# Editing a minibinder against a DjlA N-terminal domain-containing protein

The target is a co-chaperone DjlA N-terminal domain-containing protein from *Nonlabens*, and the sequence used here may be a single domain of it. The binding site is mostly helical, with some loop residues, and mixes hydrophobic side chains with polar and charged ones.

Target sequence: MMTTDHLSWTMEQFRVYLILYCSKIDISQSCEELKWMQTHFDKERYEEMLLIFRRDADYKSIVRIEEYVKHNNLSKPQVEKILHDVKDFFTADGSYDIMEQHLMNVLKSIFKG

The binder is an 85-residue minibinder with two helices.

Starting sequence: GEESEEERRRRRRRRRRRKKARKEIRRLESEIGEAEELLEKLKKLLEEAEDEEEAEELREEEEEAELIAKYAEIHISVYLSALAQ

In silico complex, binder last:
Amino acid sequence: MMTTDHLSWTMEQFRVYLILYCSKIDISQSCEELKWMQTHFDKERYEEMLLIFRRDADYKSIVRIEEYVKHNNLSKPQVEKILHDVKDFFTADGSYDIMEQHLMNVLKSIFKG
Amino acid sequence: GEESEEERRRRRRRRRRRKKARKEIRRLESEIGEAEELLEKLKKLLEEAEDEEEAEELREEEEEAELIAKYAEIHISVYLSALAQ
């Protein structure tokens, strides 16, 4: 059974968690992607969320993401900004390949609901 | 040679992705099989549940197993796209 602590995350906590999930699924982490996280996230928030993320199975991570978006009634502009951040992360090394595009479509589908 | 450094990086990246994608697909297929076996067992237990508290606990377990299978299939589709390149 999954706890509901993630429903009260701040937007920054959620953004860190989402990027960590995307980084894991991406399989191939570049130096530019690591730099992106270092420059966009507070170190304390990053380390906090990394500890939570490391314990989660893949299905739990995507369920937490979906539940956060639903529970907090994120507006369309807020969702679009989050998805823009994910795309910026994926393109940090200058490429945006088919796998990253497919994952983006999965996220868009999750956030639609 | 004639291949740029950037082209070499992209080729290595694709190769690593394909290798990991195959490994992840196999793991996720096993996870789906386990979830489906659990769902069969839970279905039988729900038919035999004697009170609502027991039935509710079994439905919660059923929902979790369904989520495991659902998102394993979604992640497989992502990893399959890495093999399609």

All structures and outcomes here are computed predictions, not measurements, and real binding may differ. Each step applies edits to the best design so far, called the parent. Edited residues always belong to the binder.

## Step 1: R13K+R17V

Both arginines sit on the binder's first helix. R13 forms salt bridges with target D93 and E100 and a hydrogen bond to S95. R17 pairs with target D26, D97 and E100 and rests against M99.

The edited design is predicted to bind better and becomes the parent. K13 now hydrogen-bonds to the backbone of target S28, while V17 lies against I27 and S28. Exposed salt bridges often contribute little because water competes for the charges, so a close fit to this loop may be worth more.

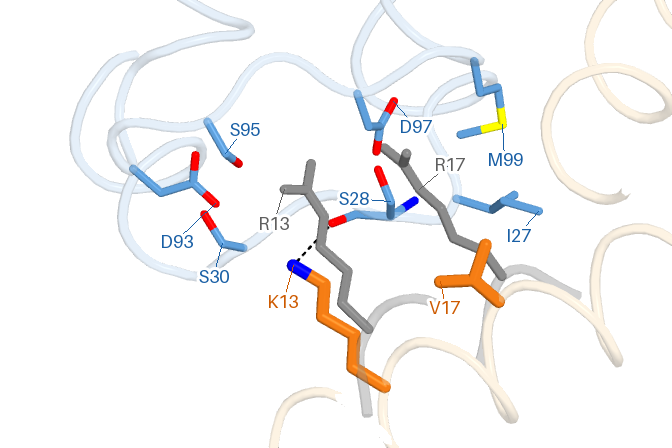
R13K+R17V, with old side chains in gray, new ones in orange and target residues, including I27, S28, D93 and D97, in blue. These views use one predicted model apiece and draw its polar contacts as dashes; some don't hold up in repeat predictions, and the text doesn't count them.

## Step 2: L67I+I68V

On the second helix, L67 and I68 both lean on target Y59. Computed binding stays about level, and the parent is kept. V68 still reaches Y59, whereas I67 only grazes target Y59 and V63, suggesting that leucine's fit here is not essential.

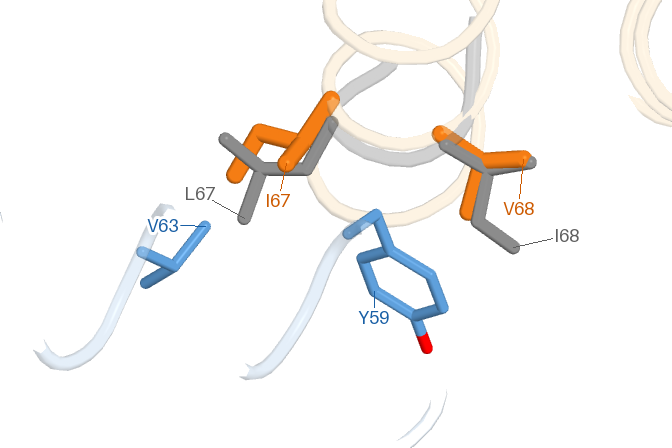
L67I+I68V beside target Y59 and V63.

## Step 3: L67Y+Y71Q

L67 touches target Y59. One turn along, Y71 lies across target Y59, I62 and V63 and hydrogen-bonds to E66.

The modelled interaction gets weaker, so both edits are dropped. Y67 meets target V63, and Q71 makes backbone hydrogen bonds while still touching Y59 and I62. Binder R27 loses its salt bridge to target D58. The new polar bonds may be a poor trade for an aromatic ring on a hydrophobic surface.

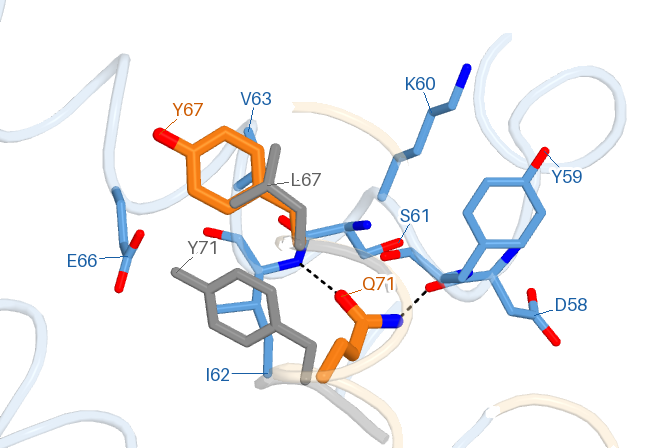
L67Y+Y71Q with target residues including Y59, I62, V63 and E66.

## Step 4: L67V+V78T

L67 rests on target Y59, while V78, farther along the second helix, sits among target M99, H102 and L103. Predicted binding is weaker, and the parent stands.

V67 only brushes the target. T78 keeps M99 and hydrogen-bonds to H102, but loses L103. Threonine is shaped much like valine, so the cost could come from placing a hydroxyl in largely nonpolar surroundings.

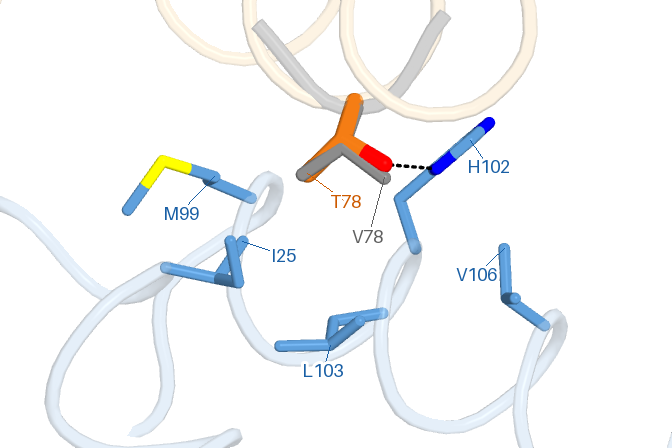
V78T among target I25, M99, H102, L103 and V106.

## Step 5: A21L+S81Q

A21 on the first helix scarcely reaches target I27, and S81 on the second lies against target H102. Computed binding goes down, and neither edit is kept.

Locally, both gain: L21 presses on I27, and Q81 adds a hydrogen bond to H102. However, binder K13 loses its bond to target S28, V17 leaves target I27, and Y71 leaves target V63. The added bulk may nudge the binder out of position.

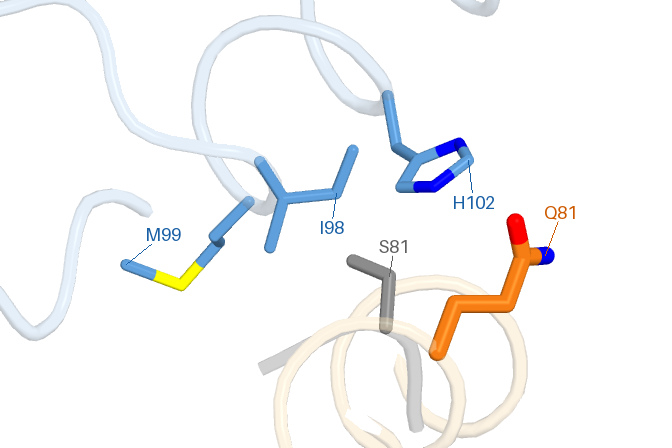
S81Q next to target I98, M99 and H102.

## Step 6: R14F+L67A

R14 on the first helix has no lasting contact with the target, and L67 sits against target Y59. This pair is superior by the score, and both edits enter the parent.

F14 finds no stable partner either, while A67 still touches Y59. Binder K70 gains a salt bridge to target E66, and Y71 exchanges target V63 and E66 for D58. Binder E31 also approaches the like-charged D58. A smaller residue at 67 may let the helix settle differently, though the two edits' effects cannot be separated.

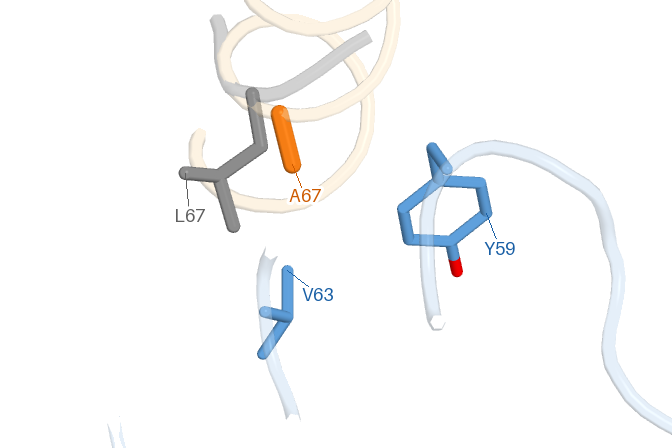
L67A alongside target Y59 and V63.

## Step 7: L46I+K70H

L46 on the first helix lies outside the interface, and K70 pairs with target E66. The result is predicted to bind worse and is set aside.

Neither new residue holds a target contact. Binder Y71 returns to target V63 and E66, and A67 slips off target Y59. Histidine is shorter than lysine and mostly uncharged, making the lost salt bridge a plausible cause.

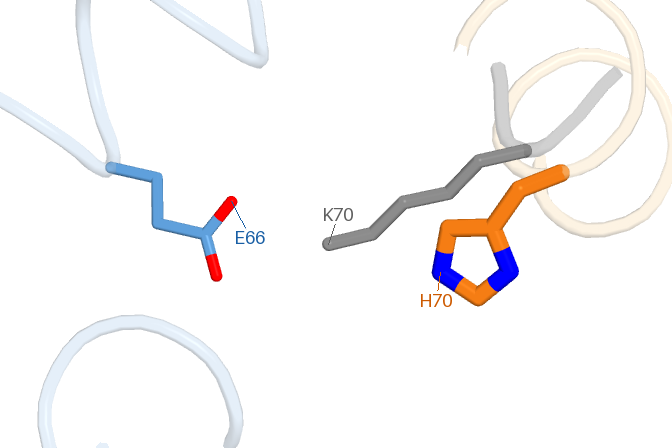
K70H and target E66.

## Step 8: A21S+Y71S

A21 skims target I27, while Y71 covers target D58, Y59 and I62. Predicted binding is weaker, so the parent remains.

S21 is as marginal as the alanine, and S71 retains only Y59. Binder I74 picks up target I62, but that apparently cannot replace the broad surface of the tyrosine ring.

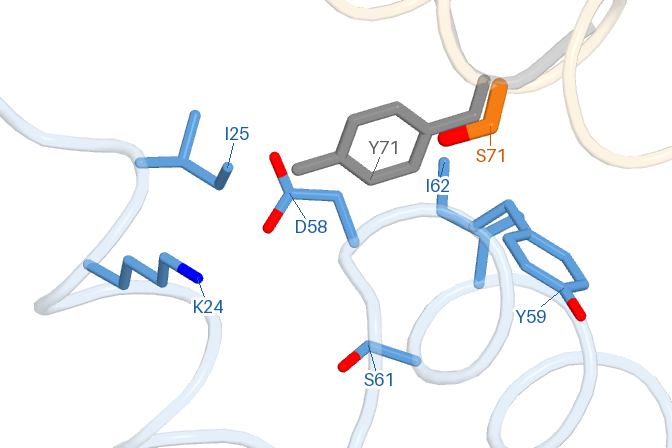
Y71S with target residues including D58, Y59 and I62.

## Step 9: E53A+Q85L

E53 on the second helix has no regular target partner. Q85, at the binder's tip, touches target I98 and hydrogen-bonds to its backbone.

The modelled interaction is essentially unchanged, and the edits are not adopted. Neither A53 nor L85 engages the target. Chain ends are often mobile, which may explain why the I98 contact seems dispensable.

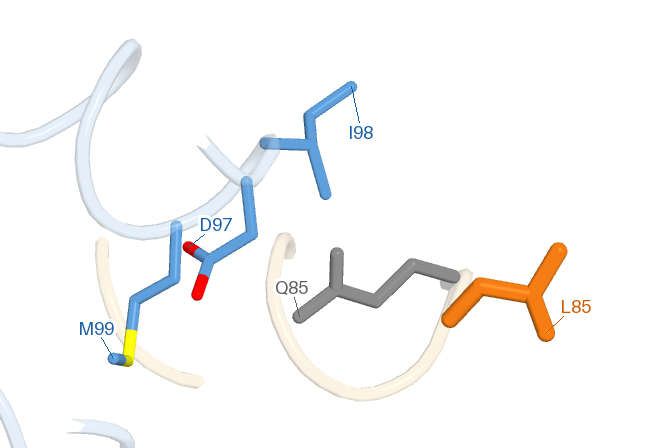
Q85L near target D97, I98 and M99.

## Step 10: I74W+H75L

On the second helix, I74 meets target V106. H75 nestles against target Y21, I25 and I62, with a hydrogen bond to Y21. Computed binding goes down sharply, and the pair is discarded.

W74 reaches target L103 as well as V106, but L75 keeps only I25. Binder K13 also loses its bond to target S28. Leucine cannot supply histidine's hydrogen bond, and tryptophan may be too bulky here; either or both could be responsible.

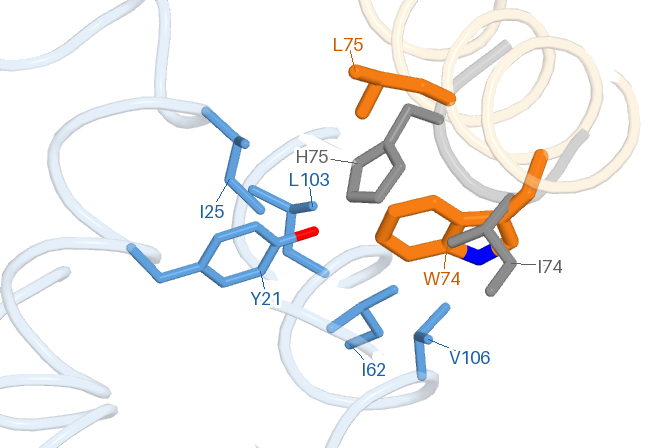
I74W+H75L amid target Y21, I25, I62, L103 and V106.

## Step 11: I68V+S77I

I68 contacts target Y59, and S77, on the same helix, hydrogen-bonds to target H102. By the score this is roughly a tie, leaving the parent in place.

V68 stays on Y59, I77 makes no lasting contact, and binder V78 loses target L103. The serine's bond looks optional, and valine again seems tolerated at 68.

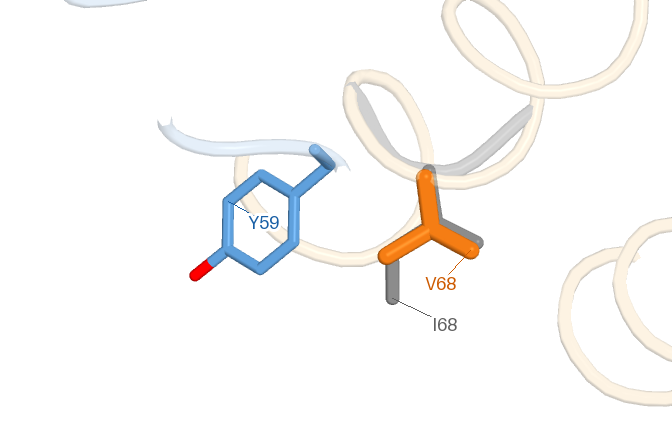
I68V against target Y59.

## Step 12: K13Y+E64D

K13 bonds to the backbone of target S28. E64, on the second helix, both touches and hydrogen-bonds to target Y59. The variant is inferior by the score and goes no further.

Y13 and D64 still touch those partners, but both hydrogen bonds vanish, as does one from binder Y79 to the backbone of target I25. Aspartate may be too short to bond with Y59, and tyrosine may fit the loop less well.

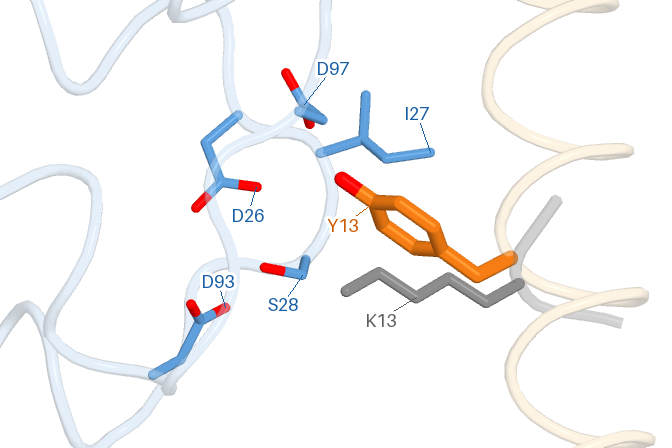
K13Y with target D26, I27, S28, D93 and D97.

## Step 13: I74V+A82G

I74 rests on target V106, and A82, near the end of the second helix, on target M99. The modelled interaction gets weaker, and the parent is retained.

V74 still meets V106, but G82 hardly reaches M99. Both edits remove nonpolar surface, and glycine also tends to loosen helices, so either effect could contribute.

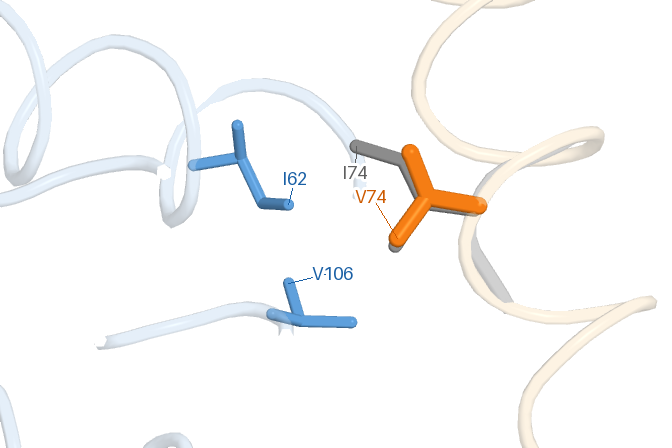
I74V beside target I62 and V106.

## Step 14: K20I+Y71N

K20 on the first helix lies along target I27, and Y71 spans target D58, Y59 and I62. This design is predicted to bind worse and is dropped.

I20 preserves the I27 contact, but N71 holds only Y59. Binder H75 loses target I62, and R27 loses its salt bridge to target D58. Removing the ring is again the likelier problem.

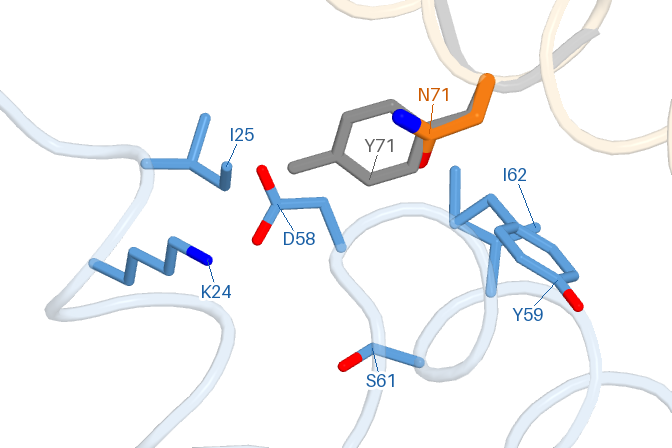
Y71N facing target residues including D58, Y59 and I62.

## Step 15: A21I+R27M

On the first helix, A21 just grazes target I27, and R27 forms the salt bridge to target D58. Predicted binding is much weaker, so neither edit carries forward.

I21 now presses on I27, while M27 has no stable partner. Binder K13 loses its bond to target S28, and V17 pulls away from S28 too. As with A21L, bulk may be displacing the loop contacts, here compounded by a lost charge pair.

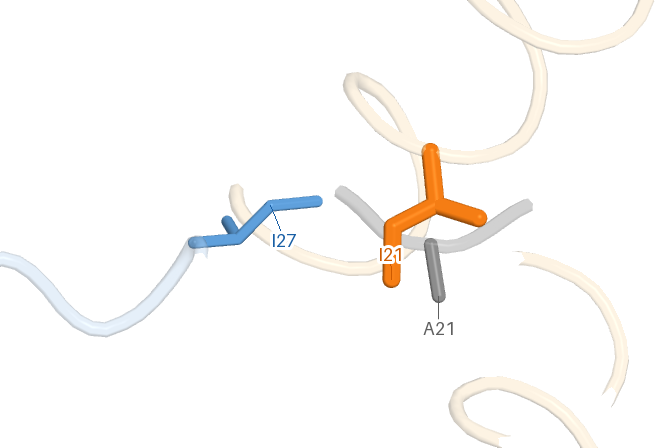
A21I next to target I27.

## Step 16: K13R+V78N

K13 holds the backbone of target S28, and V78 fits among target M99, H102 and L103. The modelled interaction gets far weaker, and the parent stays.

R13 only skims target S28, Q29 and S30, and N78 keeps H102 alone. Binder H75 and Y79 lose packing against target I62 and I25, respectively. Together with V78T, this suggests that polar side chains suit position 78 poorly, although the arginine may share the blame.

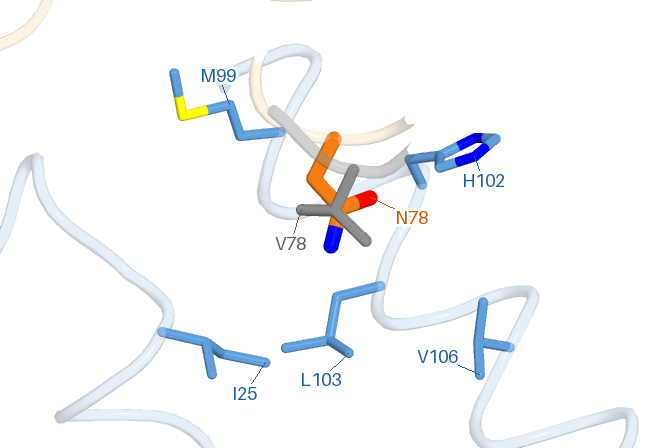
V78N with target I25, M99, H102, L103 and V106.

## Step 17: K13A+E64L

K13 and E64 hydrogen-bond to target S28 and Y59, respectively. Computed binding goes down, and the edits are left behind.

A13 no longer engages the target, while L64 touches Y59 without bonding to it. Step 12 removes the same bonds with different side chains, which supports the idea that at least one of them matters.

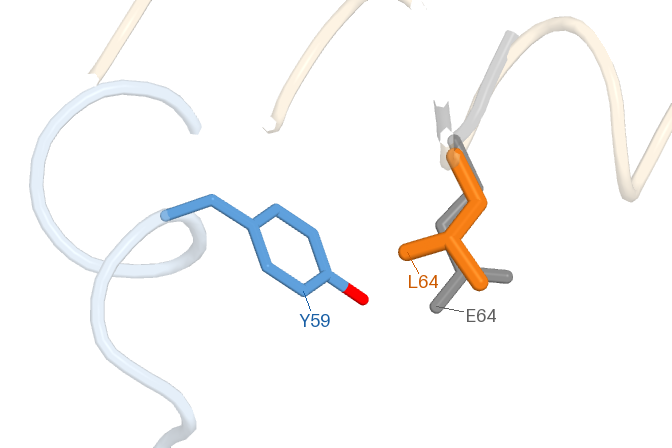
E64L alongside target Y59.

## Step 18: E6G+S81A

E6, early in the first helix, has no consistent target contact, and S81 lies against target H102. Predicted binding holds about steady, and the parent is unchanged. G6 stays out of the interface and A81 still meets H102, so the serine hydroxyl appears unnecessary.

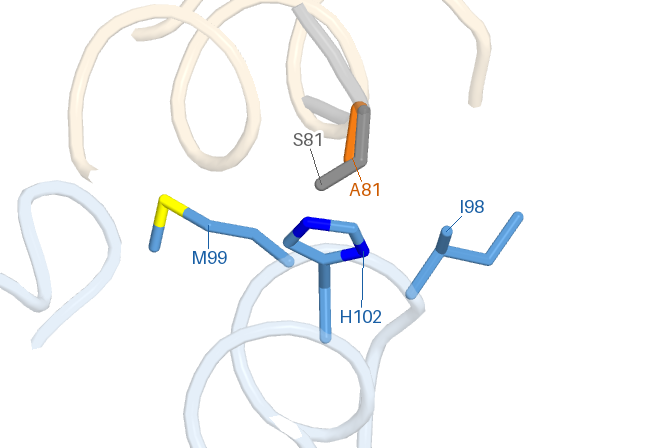
S81A near target I98, M99 and H102.

## Step 19: Y71V+A82V

Y71 lies over target D58, Y59 and I62, and A82 touches target M99. The pair is predicted to bind worse and is not kept.

V71 retains Y59 and I62, and V82 retains M99. However, binder K70 loses its salt bridge to target E66, and H75 no longer packs against target Y21. Hydrophobicity alone may be insufficient at 71, where tyrosine's shape could help position its neighbors.

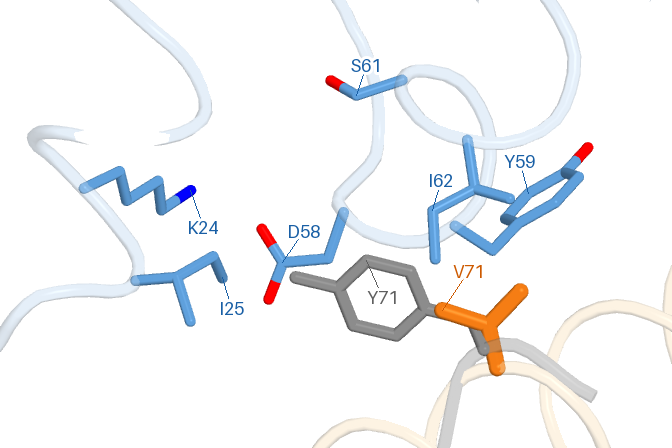
Y71V with target residues including D58, Y59 and I62.

## The resulting design: R13K+R14F+R17V+L67A

The best design comes from step 6 and includes the edits from step 1. It is predicted to bind far better than the start, and its interface is modelled with confidence.

Final sequence: GEESEEERRRRRKFRRVRKKARKEIRRLESEIGEAEELLEKLKKLLEEAEDEEEAEELREEEEEAEAIAKYAEIHISVYLSALAQ

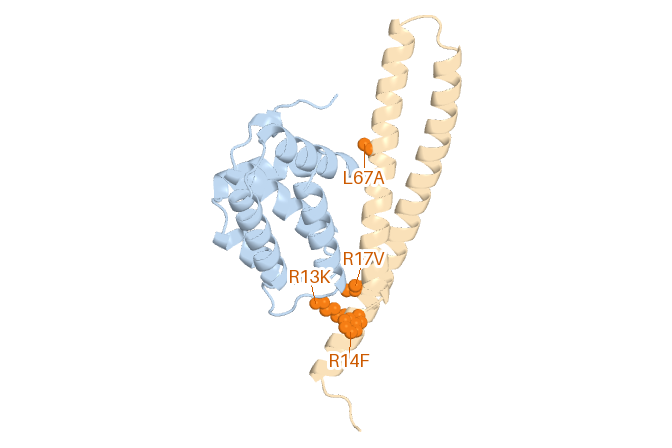
The whole final complex, with the target in pale blue, the binder in pale orange and side chains that differ from the start as orange spheres.

## What this target wants from a binder

Because every step pairs two edits, preferences at single positions are inferences.

On the binder's second helix, the predictions favor a largely hydrophobic core: a broad aromatic at 71 over target Y59 and I62, isoleucine at 74 against target V106, and a compact nonpolar residue at 78 beside target M99, H102 and L103. Histidine at 75 combines packing with a hydrogen bond to target Y21. Binder Y79 covers target I25, I27 and M99, though no edit tests it.

Around that core, they favor lysine at 13 and valine at 17 on the target's I27 and S28 loop, positive charges at 27 and 70 for target D58 and E66, and glutamate at 64 to bond with target Y59. Alanine suits 21, 67 and 82. The best design also carries F14, whose role the contacts do not explain.

The predictions argue against losing the ring at 71, polarity at 78, bulk at 21 and removing either salt bridge. They tolerate valine at 68, isoleucine at 77, alanine at 81 and leucine at 85. Overall, they favor edits that fit the whole interface, since a new local contact often comes with losses elsewhere.